# Editing a helical minibinder against a pentapeptide repeat protein

How can a small helical protein cover a surface where basic, acidic and aromatic side chains lie close together? Burying a ring can be favorable, but burying a charge strips away its water, a cost that a polar partner must repay. That was the problem posed by this site on a pentapeptide repeat-containing protein from Alphaproteobacteria.

Target sequence: DEYCVWKACDFSDAFLSECDLSKNRFIKCRGFMLLLKDCNLSETEVDLEVHRSTNARHIIGGISCYRTRFLEANFTGQDLEGSTFEFCDVRGANFNKCNLTSVKFVGSNLNGASIRNASLVCTNLAHSEIEELDLTQADALSDLMISAEQRDYVLKCFRVTVLNP

Starting minibinder, 67 residues: MEIDEDAFSAILSMLADGEPASREEAREELLKALGYAKRSGDDLDIQIVKRLSKTYGIDFEELEKEQ

Folding the sequences together gives this model.
């Protein structure tokens, strides 16, 4: 029943493999270039600084996740720019108010995820399950990338009617 | 031939990058990947293969019948 609370921990440049971190809470942690492979982070609370600011420069880092579970994980308000969620299960995850600019969700399951007030500029959804993802929730969708089989769903989401001559 | 985890990952990347020259080639790779996914005991691997089959317009239930 008890799960770890990680306060102000630094996971930058770490490689975590086959770890079960479900229901853990990460509070004011750092995760610049964190790599997760075959992990379970379902039902986690995630407060990670994944970028670096040095000498007035902002360095985009992000996290890289591969074949990892995030069922119902809470990312509310996170700046995840440039992160990857490749072949991940993110069903029901809360991405509200997130910066998902240039995030890759290739091959991932986004059904039931929430993206209210999130930015999906240049976000890549190719090969992912999105049929229960409400794209109208997003604040921005410029240059959104999809794979061809997702086309009809995206048009349906915005209630676009395709007419034949 | 049965494939290992490294071969499975390579197949996933190839399919996601659109590298197969034909739907038939993609189907062969999906069958190999499905074989591994069933042995791994990880439902996530099954979901991944199912999702990639959609990208290539291949009926996942037909793939399962061939295993």
């Amino acid at each position: 029943d008890e799960y770890c609370v990680w306060k102000a921990c630094d996971f930058s440049d770490a490689f975590l493999s086959e770890c079960d971190l479900s229901k853990n809470r990460f509070i004011k942690c750092r995760g610049f270039m964190l790599l997760l492979k075959d992990c379970n982070l379902s039902e986690t609370e995630v407060d990670l600084e994944v970028h670096r600011s040095t000498n007035a420069r902002h360095i985009i880092g992000g996290i890289s996740c591969y074949r990892t579970r995030f069922l119902e994980a809470n990312f509310t308000g996170q700046d995840l720019e440039g992160s990857t969620f490749e072949f991940c299960d993110v069903r029901g995850a809360n991405f509200n108010k997130c910066n998902l600019t240039s995030v890759k969700f290739v091959g991932s399951n986004l059904n039931g995820a929430s993206i209210r007030n999130a930015s999906l500029v240049c976000t890549n959804l190719a090969h992912s399950e999105i049929e229960e993802l409400d794209l109208t929730q997003a604040d921005a969708l410029s240059d959104l990338m999809i794979s061809a089989e997702q086309r009809d769903y995206v048009l349906k989401c915005f209630r676009v009617t395709v007419l034949n001559p | 031939m049965e494939i290992d985890e490294d071969a499975f990952s390579a197949i996933l990347s190839m399919l996601a990058d659109g590298e197969p020259a034909s739907r038939e080639e993609a189907r062969e790779e999906l069958l190999k990947a499905l074989g591994y996914a069933k042995r791994s005991g990880d439902d996530l691997d099954i979901q991944i293969v199912k999702r990639l089959s959609k990208t290539y317009g291949i009926d996942f239930e037909e793939l399962e019948k061939e295993q």

All structures and outcomes here came from computational assessment of the interface, and none from experiment.

The starting binder met the target mainly through helices 1 and 3. Its E5, D42 and D45 paired with a basic patch made of target K37, R67 and R69, while its L12, I48 and L52 gathered around target F87. Binder R51, K54 and T55 reached the region around target H127 and E129. Each candidate was built from the best design so far and compared with it.

## Candidate 1: S9→D and T55→S

With S9→D in helix 1 and T55→S in helix 3, the binder scored above the starting design. D9 kept the serine's hydrogen bond to target Y66, packed against that ring and added salt bridges to target K37 and R67. S55, a methyl group smaller than threonine, preserved the hydrogen bonds to target H127 and E149. Charge pairing is the more visible explanation, but neither edit was tested alone. Both were carried forward.

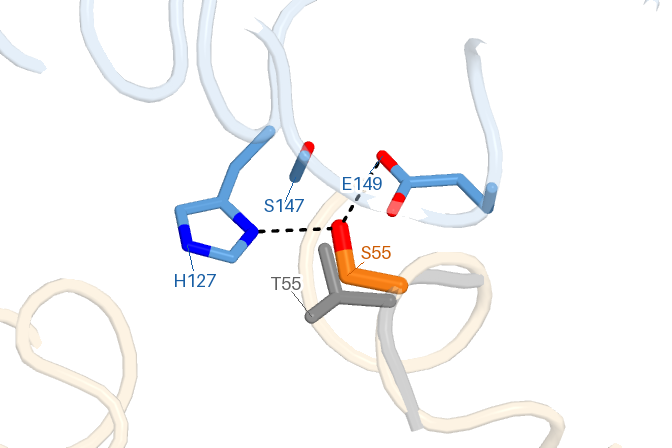
T55→S beside target H127, S147 and E149, with the old side chain in gray, the new one in orange and target residues in blue. Each close-up shows one of several predicted models, with close polar atoms joined by dashes; the text follows the consensus of the predictions, so the two can differ.

## Candidate 2: F8→Y

F8→Y in helix 1 gave a predicted loss. Both rings rested against target R67, so the contacts did not explain the difference. Possibly the added hydroxyl gave up water without finding a partner. F8 stayed.

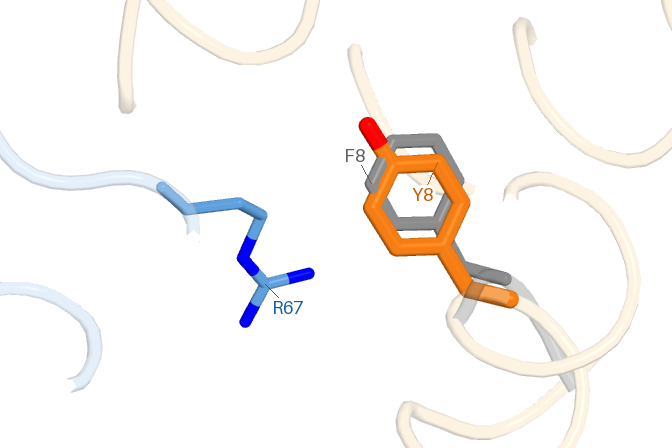
F8→Y next to target R67.

## Candidate 3: E62→D

Shortening a helix 4 side chain with E62→D left the prediction essentially unchanged. Neither acid had a lasting contact with the target, and the charge was conserved, which probably gave the interface little to respond to. The edit was not kept.

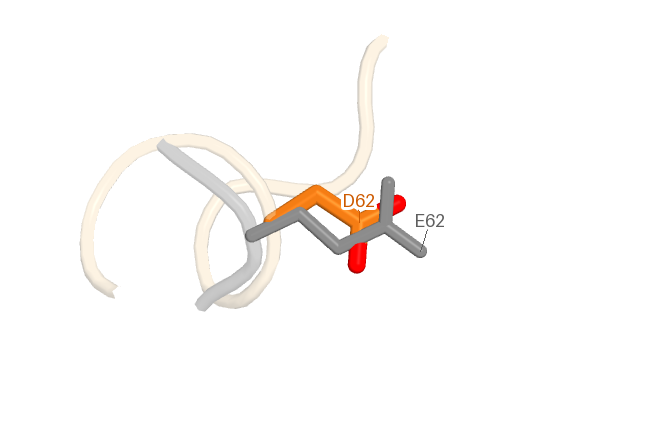
E62→D, with no target residue near enough to draw.

## Candidate 4: L52→Y and S55→N

The helix 3 pair L52→Y and S55→N scored far below the best design so far. L52 had lain against target F87 and H127, and S55 had hydrogen-bonded to target H127 and E149. The edited binder could not be placed reliably, leaving its contacts unknown. Larger side chains may have crowded H127, although either edit could have been responsible. Both were dropped.

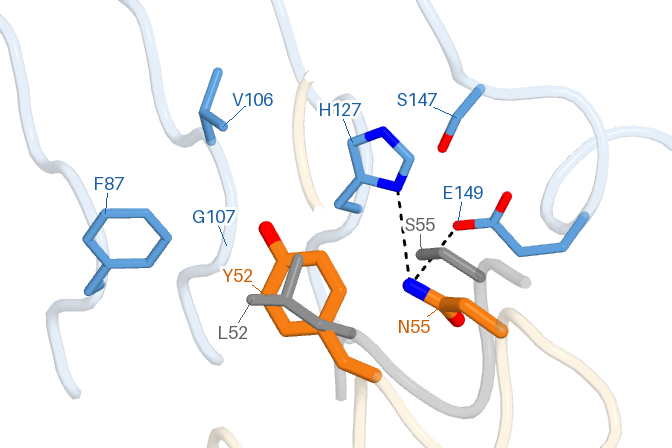
L52→Y and S55→N with target residues including F87, H127 and E149.

## Candidate 5: L12→N and L44→Y

Combining L12→N in helix 1 with L44→Y in helix 3 brought a large predicted loss. L12 had covered target F87, and L44 had sat against target R67 and R69. No trustworthy arrangement of the new complex emerged. Asparagine is a poor substitute for leucine's nonpolar surface, and tyrosine needs more room, so both were plausible causes. The leucines remained.

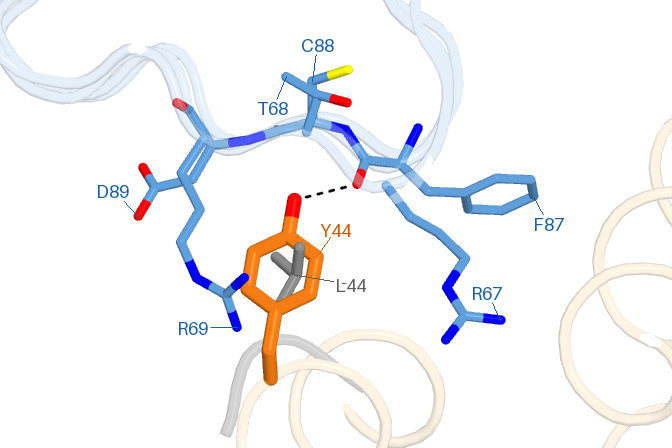
L44→Y among target R67, T68, R69, F87, C88 and D89.

## Candidate 6: R51→I and D59→S

R51→I in helix 3, together with D59→S in the following loop, produced a predicted gain. R51 had hydrogen-bonded to the backbone of target G107 and touched target G107, S128 and E129. I51 lost the bond but kept that packing and also reached target N109. Position 59 had no stable target contact before or after.

Elsewhere, binder L44 met target D89 and binder Q47 met target N109, while target H127 lost its backbone hydrogen bond with binder A16 and its packing with binder L52. A compact nonpolar side chain may suit the surface around the glycine better than a long, flexible cation, though a contribution from D59→S cannot be excluded. Both edits were kept.

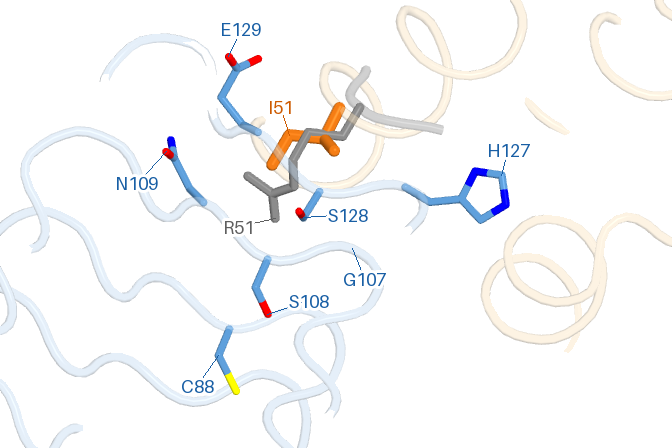
R51→I with target residues including G107, N109, S128 and E129.

## Candidate 7: F8→Y and L12→F

A candidate carrying F8→Y and L12→F in helix 1 scored below the best design so far. Position 8 still touched target R67 and position 12 still touched target F87, while binder I51 gained contact with target S108. These contacts offered no clear cause. F8→Y had already lost on its own, so the effect of L12→F remained uncertain. Neither was retained.

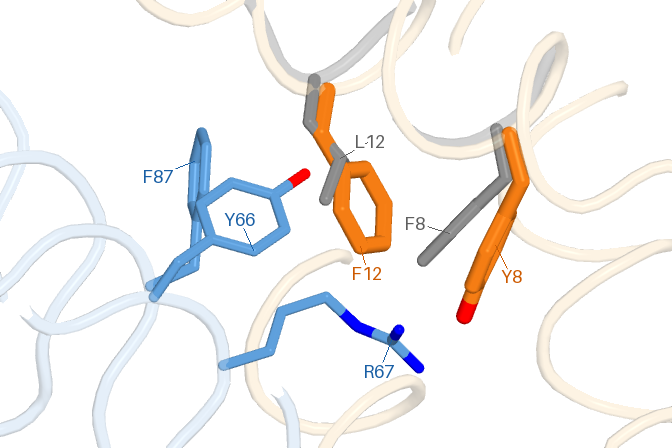
F8→Y and L12→F near target Y66, R67 and F87.

## Candidate 8: S55→Y

S55→Y in helix 3 resulted in a predicted loss. Tyrosine lay against target H127 and S147 but gave up serine's hydrogen bonds to target H127 and E149. Its hydroxyl sits much farther from the backbone, and the ring's packing apparently did not compensate. Serine stayed.

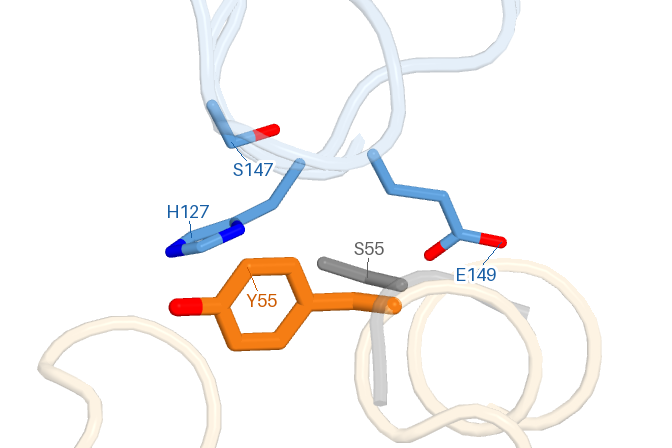
S55→Y alongside target H127, S147 and E149.

## Candidate 9: D9→Y and Q47→N

With D9→Y in helix 1 and Q47→N in helix 3, the binder scored far below the best design so far. Y9 leaned on target K37 and R67 and hydrogen-bonded to target D38 and R67, but the aspartate's salt bridges and its bond to target Y66 were gone. Q47 had touched target D89 and hydrogen-bonded to target N109, whereas the shorter N47 only grazed target R91. Binder L52 also left target F87. Bulk at position 9 and lost reach at 47 could both have mattered, and the pair was discarded.

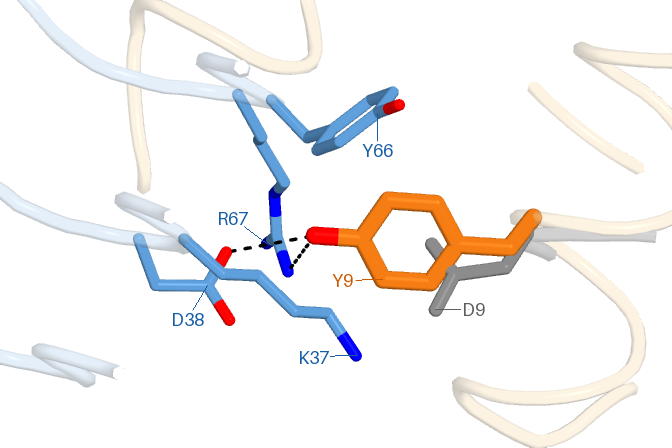
D9→Y with target K37, D38, Y66 and R67.

## Candidate 10: E5→F and L52→F

E5→F in helix 1 plus L52→F in helix 3 scored about level with the best design so far. F5 made no persistent contact, removing both a salt bridge to target R67 and a likely repulsion from target D38. F52 extended the leucine's contact with target F87 to G107 and H127. Binder I51 and Y56 picked up target S108 and H127 respectively, but binder D9 lost its hold on target Y66. These changes may have cancelled out, and neither edit was adopted.

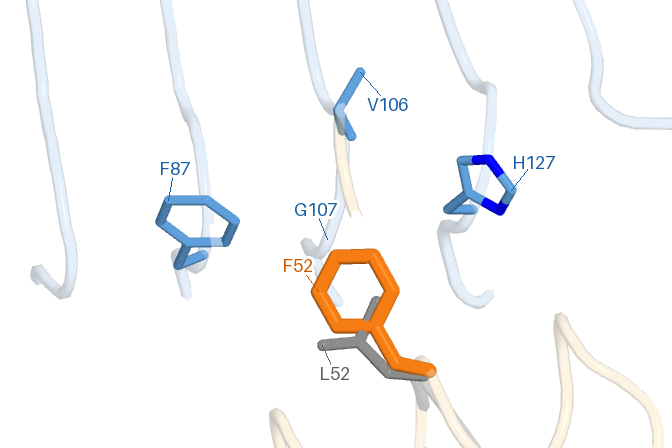
L52→F beside target F87, V106, G107 and H127.

## Candidate 11: Y36→R and D45→L

Pairing Y36→R in helix 2 with D45→L in helix 3 led to a predicted loss. Y36 had only brushed target R67, and R36 had no consistent contact. L45 replaced a salt bridge to R67 with packing, joined by binder I48. Removing a counter-charge while making the binder more positive probably suited this basic patch poorly. Both edits were set aside.

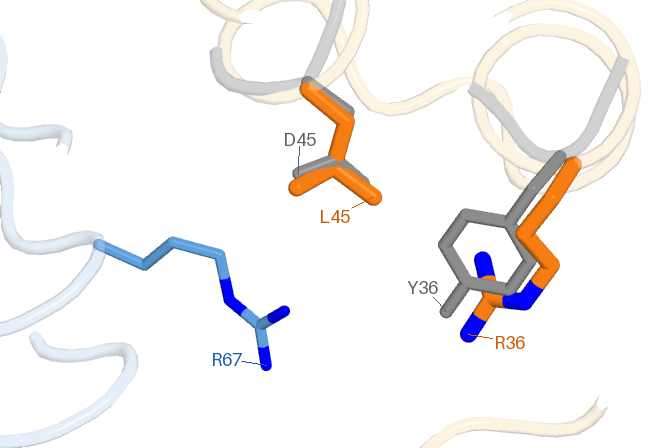
Y36→R and D45→L around target R67.

## Candidate 12: L44→F

On its own, L44→F in helix 3 caused a large predicted loss. Leucine had fitted against target R67, T68, R69 and D89. Phenylalanine exchanged T68 for target C88, and binder Q47 stopped packing against target N109. The rigid ring may have fitted badly enough to disturb its neighbors, which would also agree with the earlier candidate containing L44→Y. L44 was retained.

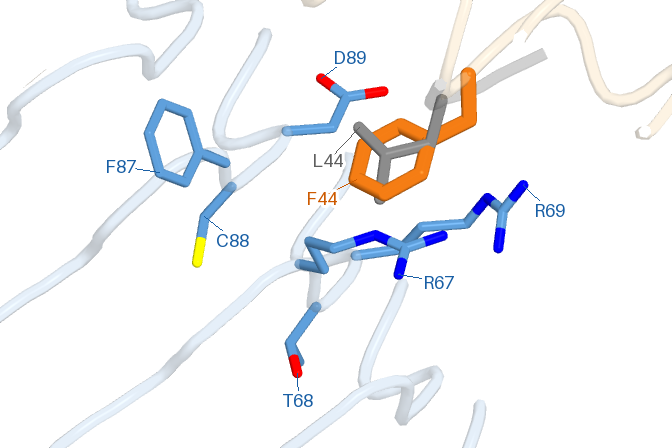
L44→F with target residues including R67, T68, R69, C88 and D89.

## Candidate 13: I51→W and S55→Q

The helix 3 edits I51→W and S55→Q scored far below the best design so far. W51 spread onto target C88, D89 and S108 while leaving S128. Q55 kept the hydrogen bond to target H127 but lost the one to E149. New polar contacts appeared elsewhere, yet binder L44, Q47 and L52 lost their packing against target D89, N109 and F87 respectively. The added bulk may have shifted the helix, and neither edit went forward.

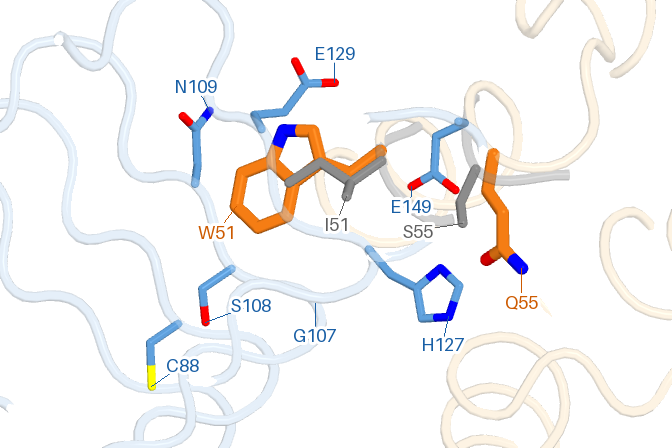
I51→W and S55→Q with target residues including G107, N109, H127 and E149.

## Candidate 14: D9→V and D42→N

D9→V in helix 1 and D42→N in the loop before helix 3 made little predicted difference. V9 lost the salt bridges to target K37 and R67 and only skimmed target Y66 and R67. N42 turned a salt bridge with target R69 into a hydrogen bond. The contacts did not explain this tolerance, though exposed salt bridges often contribute little once the cost of displacing water is paid. Both aspartates stayed.

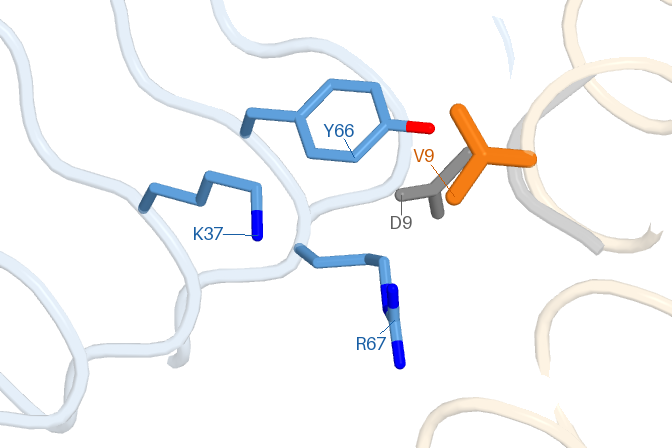
D9→V near target K37, Y66 and R67.

## Candidate 15: S55→H

S55→H in helix 3 scored below the best design so far. Histidine maintained the hydrogen bonds to target H127 and E149 and added packing against E149, while binder A16 regained its backbone bond with H127. Nothing in those contacts accounted for the loss, though the ring may have been harder to accommodate than serine. The edit was dropped.

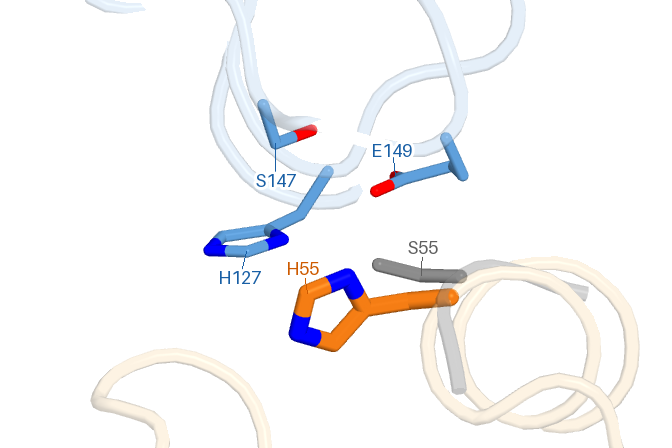
S55→H next to target H127, S147 and E149.

## Candidate 16: L15→F

L15→F in helix 1 yielded a predicted gain. Leucine had made no regular contact, and phenylalanine only just reached target V106, while binder L12 gained packing against target R67. So light a touch hardly explained the result, and the ring may instead have helped position the helix. The edit was kept.

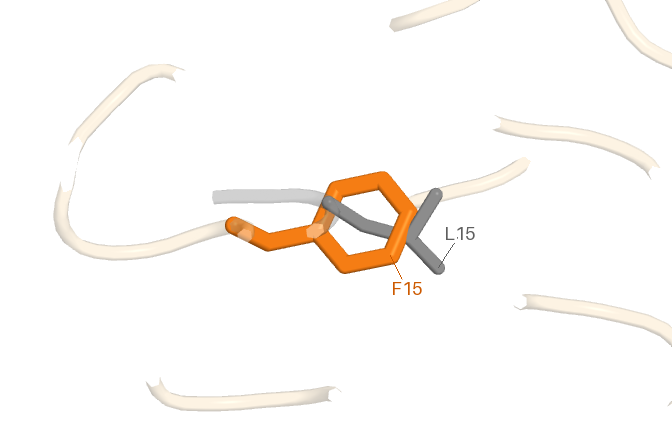
L15→F, with no target residue within drawing range.

## The resulting design and what the target favors

Candidate 16 was the best overall and scored far above the start, with a confidently predicted interface. It carried S9→D, L15→F, R51→I, T55→S and D59→S.

Final sequence: MEIDEDAFDAILSMFADGEPASREEAREELLKALGYAKRSGDDLDIQIVKILSKSYGISFEELEKEQ

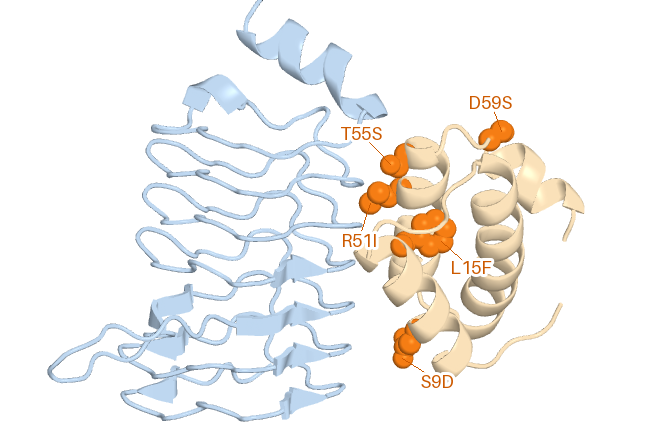
The whole final complex, with the target in pale blue, the binder in pale orange and side chains that differ from the start as orange spheres.

The predictions favored a nonpolar center, with binder L12, A16, I48 and L52 around target F87, leucine at 44 against target R67 to R69, and isoleucine at 51 over target G107. Phenylalanine was preferred to tyrosine at binder position 8 and to leucine at 15.

Around that center, the favored binder offered E5, D9, D42, D43 and D45 to the target's basic patch, Q47 to target N109, and K54 to target E129 and E131. Among the acids edited, D45 looked most worth preserving, since E5, D9 and D42 were replaced without net loss, although all of that evidence came from paired edits. Binder position 55 did best with a small hydroxyl side chain bridging target H127 and E149.

The clearest things to avoid were an aromatic ring at binder position 44 and larger side chains at 55. Asparagine at 12 or 47, tyrosine at 9 or 52, and tryptophan at 51 also deserve caution, although each appeared only as half of a pair with a large predicted loss.